# Mutating a minibinder against a DUF3223 domain

The target was a DUF3223 domain-containing protein from Microbacteriaceae: MGLLVAIPFIVPSQIFSSRSAAKNYIRDEILHAYPLRTRIDRADHHLFLSEVLELHSDAVEKIGPGIDHFYVEETYRLLGKETVGRDKRAIIVVRVDGDTRD

The starting design was a 91-residue minibinder: GIVIVIIYNKKKNIFYVFVFEDNRLIGRKRKFKNAREARRFARRAARRLRRRGKGRVRIKEDEVDEEDEEDVILNALVFASEGKILVLGAL

Here is the predicted structure of the unmutated complex.
Amino acid sequence: MGLLVAIPFIVPSQIFSSRSAAKNYIRDEILHAYPLRTRIDRADHHLFLSEVLELHSDAVEKIGPGIDHFYVEETYRLLGKETVGRDKRAIIVVRVDGDTRD
Amino acid sequence: GIVIVIIYNKKKNIFYVFVFEDNRLIGRKRKFKNAREARRFARRAARRLRRRGKGRVRIKEDEVDEEDEEDVILNALVFASEGKILVLGAL
């Protein structure tokens, strides 16, 4: 069935009709709406990104002491210009400083 | 810290080794025909980095099934970051 091809993407705070709709929301409302390397400071965006992170199979293990904030970074600054396009962006997770400060 | 990631891409039958420092790729990606060569490189790289005082050096292994090399590298970055990086392709 054509209507059943799209699997909804659901987190507690938001429901999207598809994974593509969720990706478009992240791209348009977060990745390209915030200045680079600047704290994502809207509570609804912070909540949503936290919920997305929890969907990963190892999220609890990775979160550790908790999430302090998120910010947007250009992926090529992590991987190199020849490795990925300059227009690719990623969200960096900043944890509450527990182990890394010590 | 340093994370060395060995990724086997099943679609291409290629073993990649990536070295990340603080979620940044350092050096060039390396390709190998088999796991033994990839692991040998990773162990030698880890030994060299530890001698240089780079602190904790970890070696991790994973598999992917990707047509594009860019997707292999993105998977490796997410894997090395251990939950510190989200990319759209991982939703």
């Amino acid at each position: 069935m054509g209507l059943l091809v799209a699997i909804p993407f659901i987190v507690p705070s938001q429901i999207f009709s598809s994974r593509s709709a969720a990706k478009n929301y992240i791209r348009d409302e977060i990745l390209h709406a915030y200045p680079l390397r600047t704290r994502i400071d809207r509570a609804d965006h912070h909540l949503f990104l936290s919920e997305v992170l929890e969907l990963h199979s190892d999220a609890v293990e990775k979160i550790g002491p908790g999430i302090d904030h998120f910010y947007v970074e250009e992926t090529y600054r992590l991987l190199g210009k020849e490795t990925v396009g300059r227009d690719k962006r990623a969200i960096i997770v900043v944890r509450v400083d527990g182990d890394t400060r010590d | 810290g340093i994370v060395i990631v060995i990724i086997y891409n099943k679609k291409k039958n290629i073993f990649y080794v990536f070295v990340f420092e603080d979620n940044r790729l350092i050096g060039r990606k390396r390709k190998f025909k088999n796991a033994r060569e990839a692991r040998r490189f990773a162990r030698r790289a880890a030994r060299r980095l530890r001698r240089r005082g780079k602190g904790r050096v970890r070696i991790k292994e994973d598999e992917v099934d990707e047509e594009d090399e860019e997707d292999v590298i993105l998977n490796a970055l997410v894997f090395a970051s251990e939950g510190k990086i989200l990319v759209l392709g991982a939703l």

The modelled site had two parts. The binder's tail lay along the target's strand at A90–R95 and reached a largely hydrophobic patch around target F9, A22 and I26. The binder's second helix and the loop around its L25 met target T75–G85.

All structures and effects on binding described here came from prediction, not from experiment. Each variant was built on the running best and compared with it. Mutations always refer to the binder, and target residues are marked as such.

## L25D + I73V + E82T + L86N

L25 and I73 touched target L79, E82 lay against target K62, and L86 rested on target L53 while pairing backbones with target I91. Predicted affinity fell sharply, and no reliable pose emerged. Replacing two interface leucines with polar residues plausibly removed hydrophobic packing.

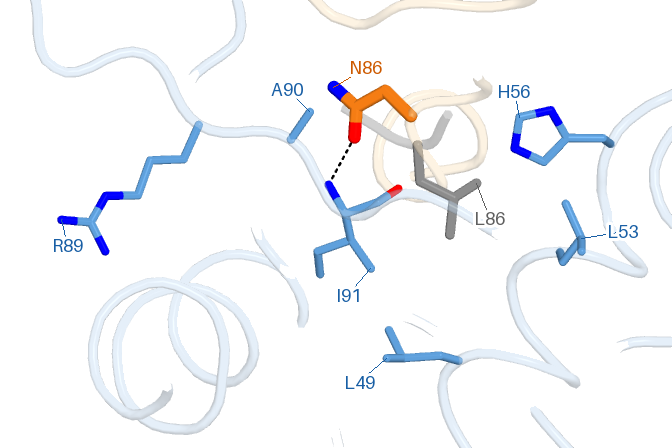
L86N near target L53 and I91, with the old side chain gray, the new one orange and target residues blue. Here and below, any dashes link polar atoms that lie close in one sampled model; some don't hold up in repeat predictions, and the text doesn't count them.

## N23V + L86T + V87L

N23 grazed target L78, L86 touched target L53, and V87 met target A90. Computed binding dropped steeply, leaving the binder's placement uncertain. Threonine suits an extended backbone but may have offered too little nonpolar surface.

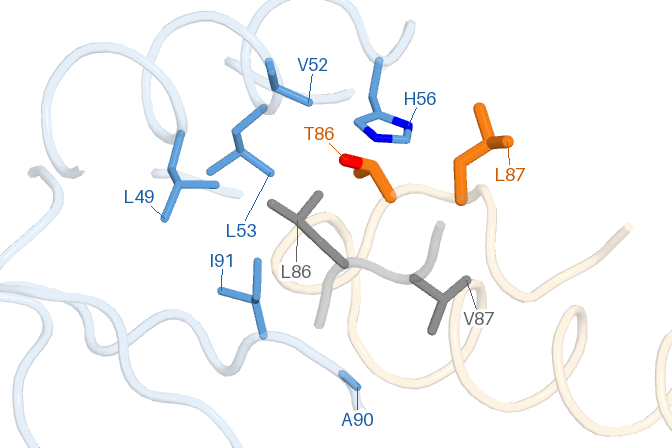
L86T + V87L near target L53, A90 and I91, laid onto the earlier pose.

## L25Y + E70F + E82R + L86I

L25 contacted target L79, E70 target V84 and G85, E82 target K62, and L86 target L53. The result was a large decrease in predicted affinity, with no dependable pose. Arginine may have been repelled by target K62, and isoleucine, though hydrophobic, branches closer to the backbone than leucine.

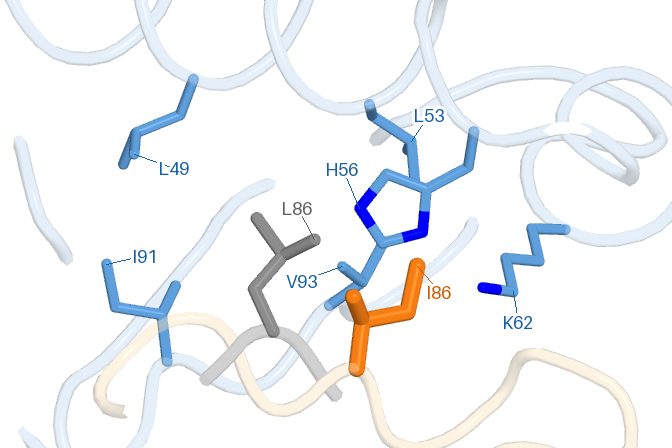
L86I near target L53, I91 and V93.

## L77W + L86Y + L88T

L77 lay against target L78 and L79, L86 against target L53, and L88 against target K23, I26, R27 and L31. Computed binding went far down, and the complex could not be modelled with confidence. The aromatic rings may have crowded their sites while threonine underfilled its own.

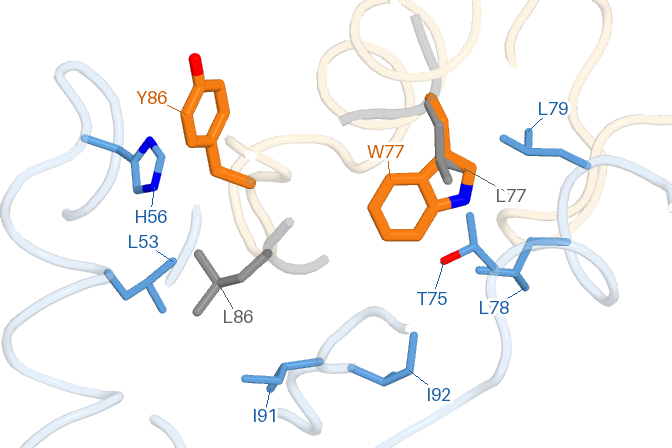
L86Y + L77W near target L53, L78 and L79, laid onto the earlier pose.

## E21R + I73S + G89P

E21 had no stable target contact, I73 touched target L79 and T83, and G89 brushed target K23. Predicted affinity increased, making this the running best. S73 only skimmed isoleucine's former partners, and binder E70 gained a salt bridge to target K88. Proline may have stiffened the tail, but no mutation could be credited alone.

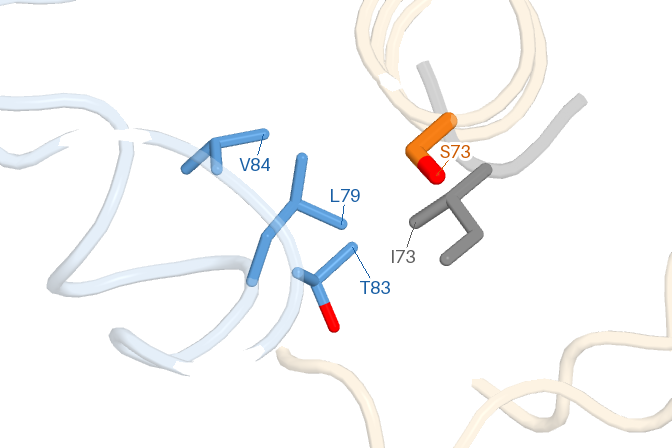
I73S near target L79, T83 and V84.

## R24P + S73H + L91Y

R24 rested on target L78, S73 skimmed target L79 and T83, and L91 sat among target F9, A22, K23 and I26. Computed binding fell heavily, and no credible pose remained. Tyrosine may have been too large for that pocket, or proline may have distorted the loop.

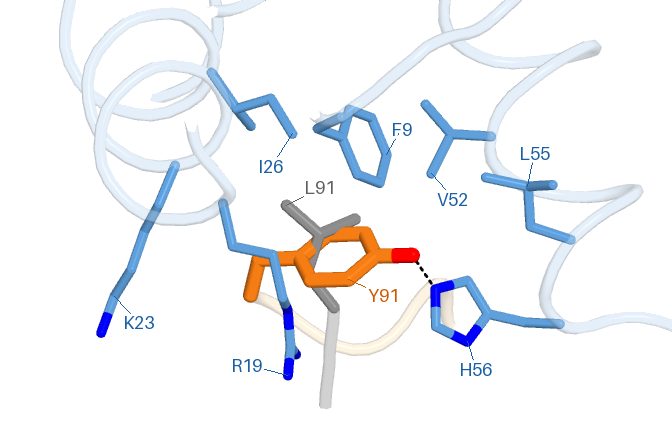
L91Y near target F9, K23 and I26.

## N23G + K29R + L91A

N23 and K29 lightly touched target L78 and T83, respectively, while L91 occupied the pocket by target F9. Predicted affinity decreased greatly. The binder shifted, A91 merely grazed target R19, and binder L88 lost target R27 and L31. Despite new contacts elsewhere, a methyl group probably could not anchor the tail.

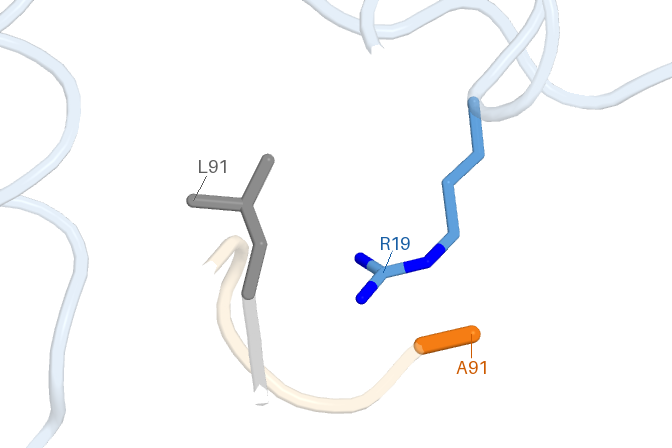
L91A near target R19, with the old binder laid onto the new pose.

## L74E + S81A + L86H

L74 touched target T75 and V84, S81 had no lasting partner, and L86 met target L53 and I91. A steep loss of computed binding followed, without a trustworthy pose. Glutamate and histidine likely suited these largely nonpolar contacts poorly.

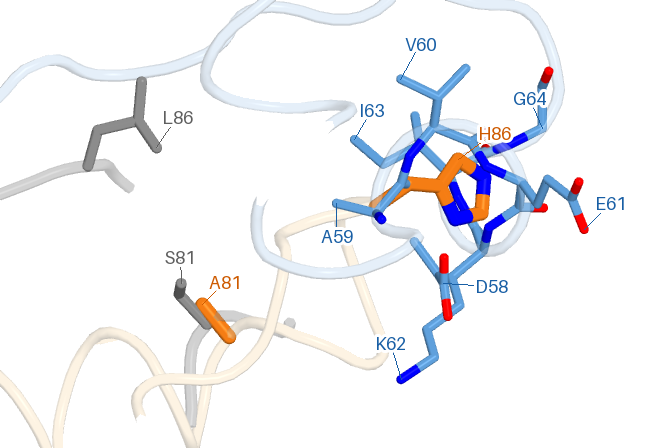
L86H + S81A near target D58–G64, laid onto the earlier pose.

## L25I + E70Y + L91I

L25 paired backbones with target L78, E70 formed the salt bridge to target K88, and L91 filled its pocket. Predicted affinity was much lower. I91 kept the pocket contacts, but the pose moved, I25 paired with target R77 instead, and binder K84 lost its backbone bond to target V93. Those changes and the missing salt bridge may explain the decrease.

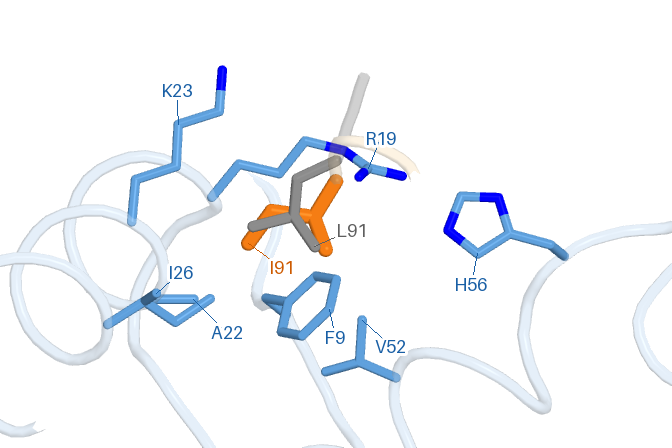
L91I near target F9, A22, I26 and V52.

## L25I + E70Q + G83W

L25 met target L78 and L79, E70 bridged to target K88, and G83 passed lightly over target L53, V93 and R95. Computed binding dropped greatly, with no well-defined pose. Glutamine cannot form a salt bridge, and tryptophan may have found no room where glycine had been.

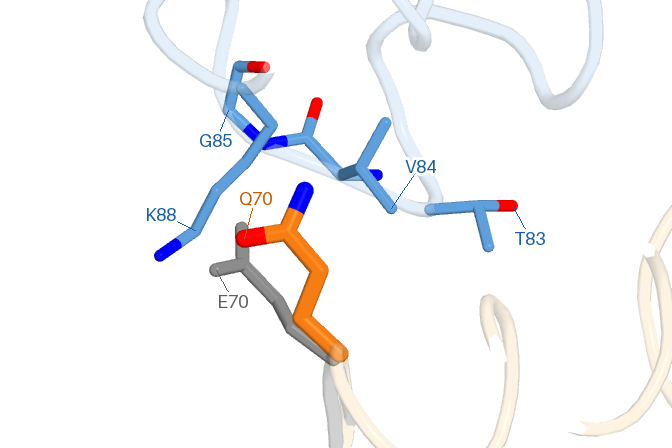
E70Q near target V84, G85 and K88, laid onto the earlier pose.

## N23S + R24H + L25F + L88F

N23, R24 and L25 lay along target L78, while L88 contacted target K23, I26, R27 and L31. Predicted affinity declined sharply. The mutated loop kept its contacts, but F88 moved to target V52 and I91, suggesting that the ring fitted leucine's site poorly.

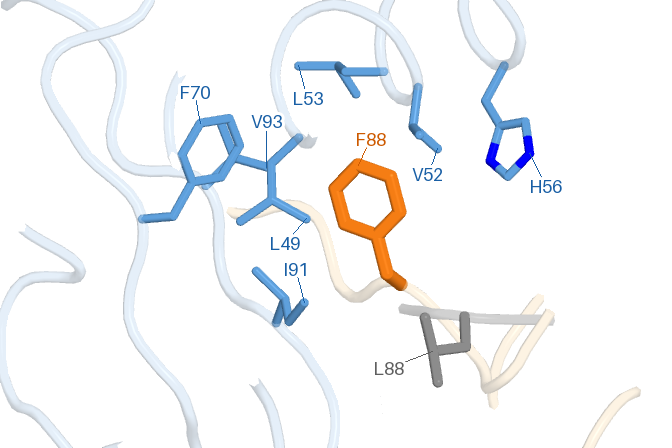
L88F near target V52 and I91, with the old binder laid onto the new pose.

## V78L + I85A + L91A

V78 made no persistent contact, I85 rested on target I92, and L91 sat by target F9 and I26. Computed binding went down substantially, and the pose became unreliable. The two alanines probably stripped too much hydrophobic surface from the tail.

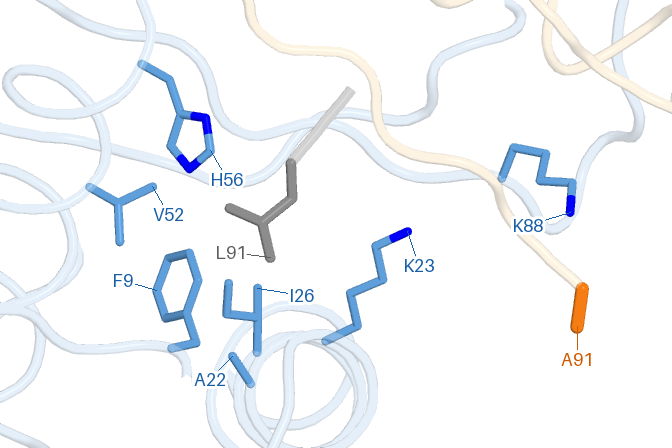
L91A near target F9, A22 and I26, laid onto the earlier pose.

## N13D + L49Y + D62N + A90N

Of these residues, only A90 reached the target, brushing its H56. Computed binding went up, and this variant became the running best. The backbone of N90 hydrogen-bonded to target H56, and binder L91 added contact with target V52. A better-seated tail may have helped, though the mutations were not tested separately.

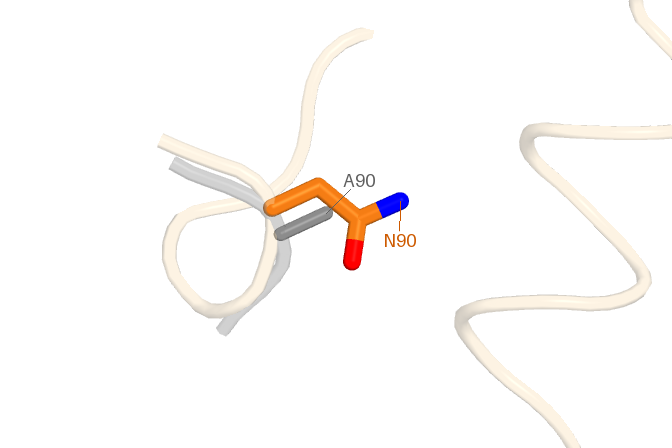
A90N, with no target residue close enough to be drawn.

## N9D + E37R + V78A

None of these residues had a steady partner on the target. Predicted affinity rose, so the running best took on all three mutations. The new residues also stayed off the interface, and binder E70 lost some packing against target K88. The contacts did not explain the gain.

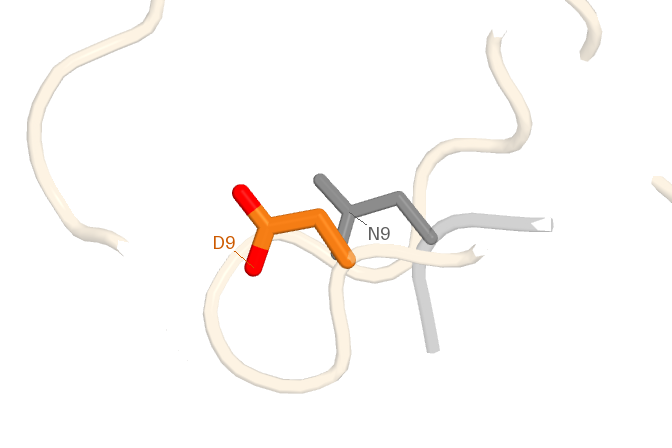
N9D, with no target residue close enough to be drawn.

## L25M + L74M + K84E + L91D

L25 touched target L79, L74 met target T75 and V84, K84 lay near the like-charged target R95, and L91 occupied its pocket. Computed binding fell a long way. Both methionines remained in contact and E84 removed the like-charge pairing, but D91 lost its hold on the target. The cost of burying a carboxylate probably outweighed any benefit.

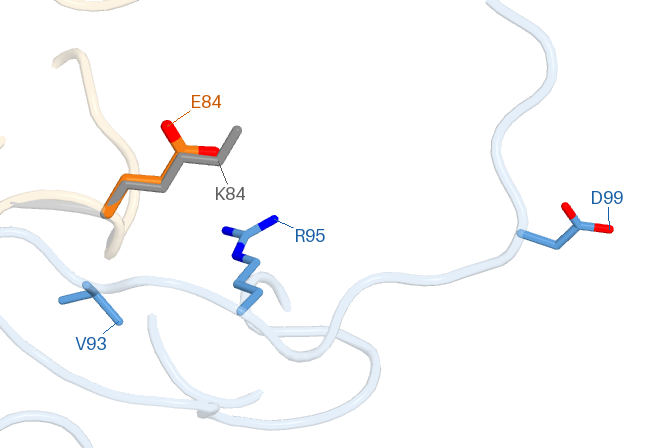
K84E near target V93, R95 and D99.

## L25V + K84R + L88A

L25 and K84 paired backbones with target L78 and V93, respectively, and L88 touched target K23, I26 and L31. Predicted affinity decreased markedly, and no convincing pose was found. Alanine likely left the site of L88 underfilled, while arginine retained the positive charge that had faced target R95.

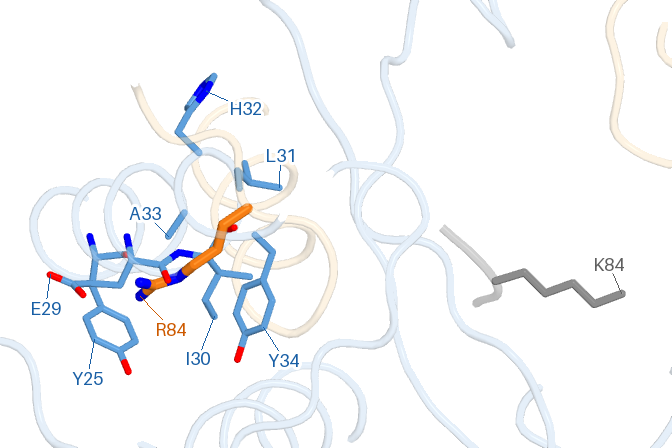
K84R near target E29–Y34, laid onto the earlier pose.

## L25A + I85L + L91F

L25 contacted target L78 and L79, I85 target I92, and L91 target F9, A22, K23 and I26. Computed binding went down steeply. A25 and L85 kept their partners, but F91 reached only target F9, and binder L88 lost target L31. The ring was probably too bulky to enter the pocket.

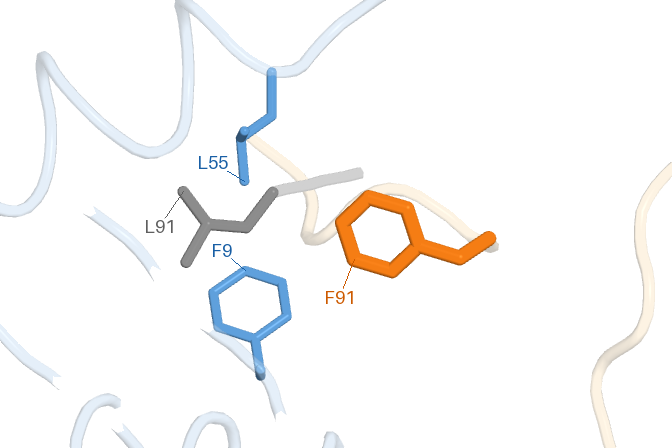
L91F near target F9 and L55, with the old binder laid onto the new pose.

## The final design

The overall best carried N9D + N13D + E21R + E37R + L49Y + D62N + I73S + V78A + G89P + A90N: GIVIVIIYDKKKDIFYVFVFRDNRLIGRKRKFKNARRARRFARRAARRYRRRGKGRVRIKENEVDEEDEEDVSLNALAFASEGKILVLPNL

Its predicted affinity was far higher than that of the starting design, and its interface was modelled with confidence.

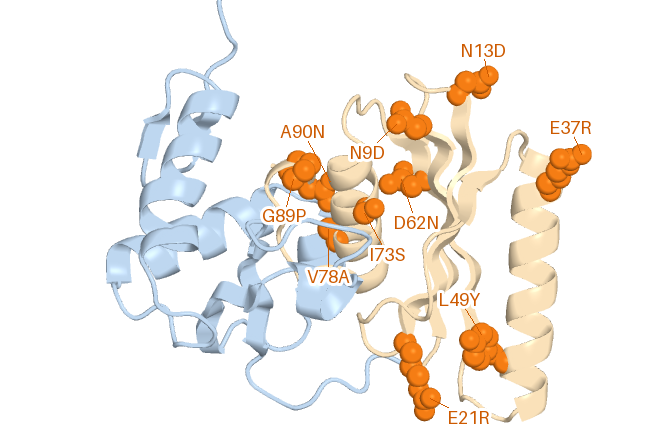
The final complex, with the target pale blue, the binder pale orange and side chains that differ from the start as orange spheres.

## What the predictions favored

The predictions favored an extended binder tail whose K84 and L86 paired backbones with target V93 and I91. Its side chains were best kept aliphatic: I85 on target I92, L86 on target L53, L88 by target I26 and L31, and L91 in the pocket of target F9, A22, K23 and I26. Every variant that replaced one of these leucines lost computed binding, whether the replacement was smaller, polar, aromatic or isoleucine, although other mutations always came along.

In the other part of the site, the models favored hydrophobic binder residues, with F20, L25 and L77 against target L79 and L74 against target V84. They also favored a backbone bond from binder L25 to target L78, and acidic binder residues E70 and E82 by target K88 and K62.

The gains in predicted affinity came with mutations at the edge of the interface or away from it. The changes to avoid, by these predictions, were those that shrank, enlarged or charged the tail's hydrophobic anchors or disturbed its backbone pairing.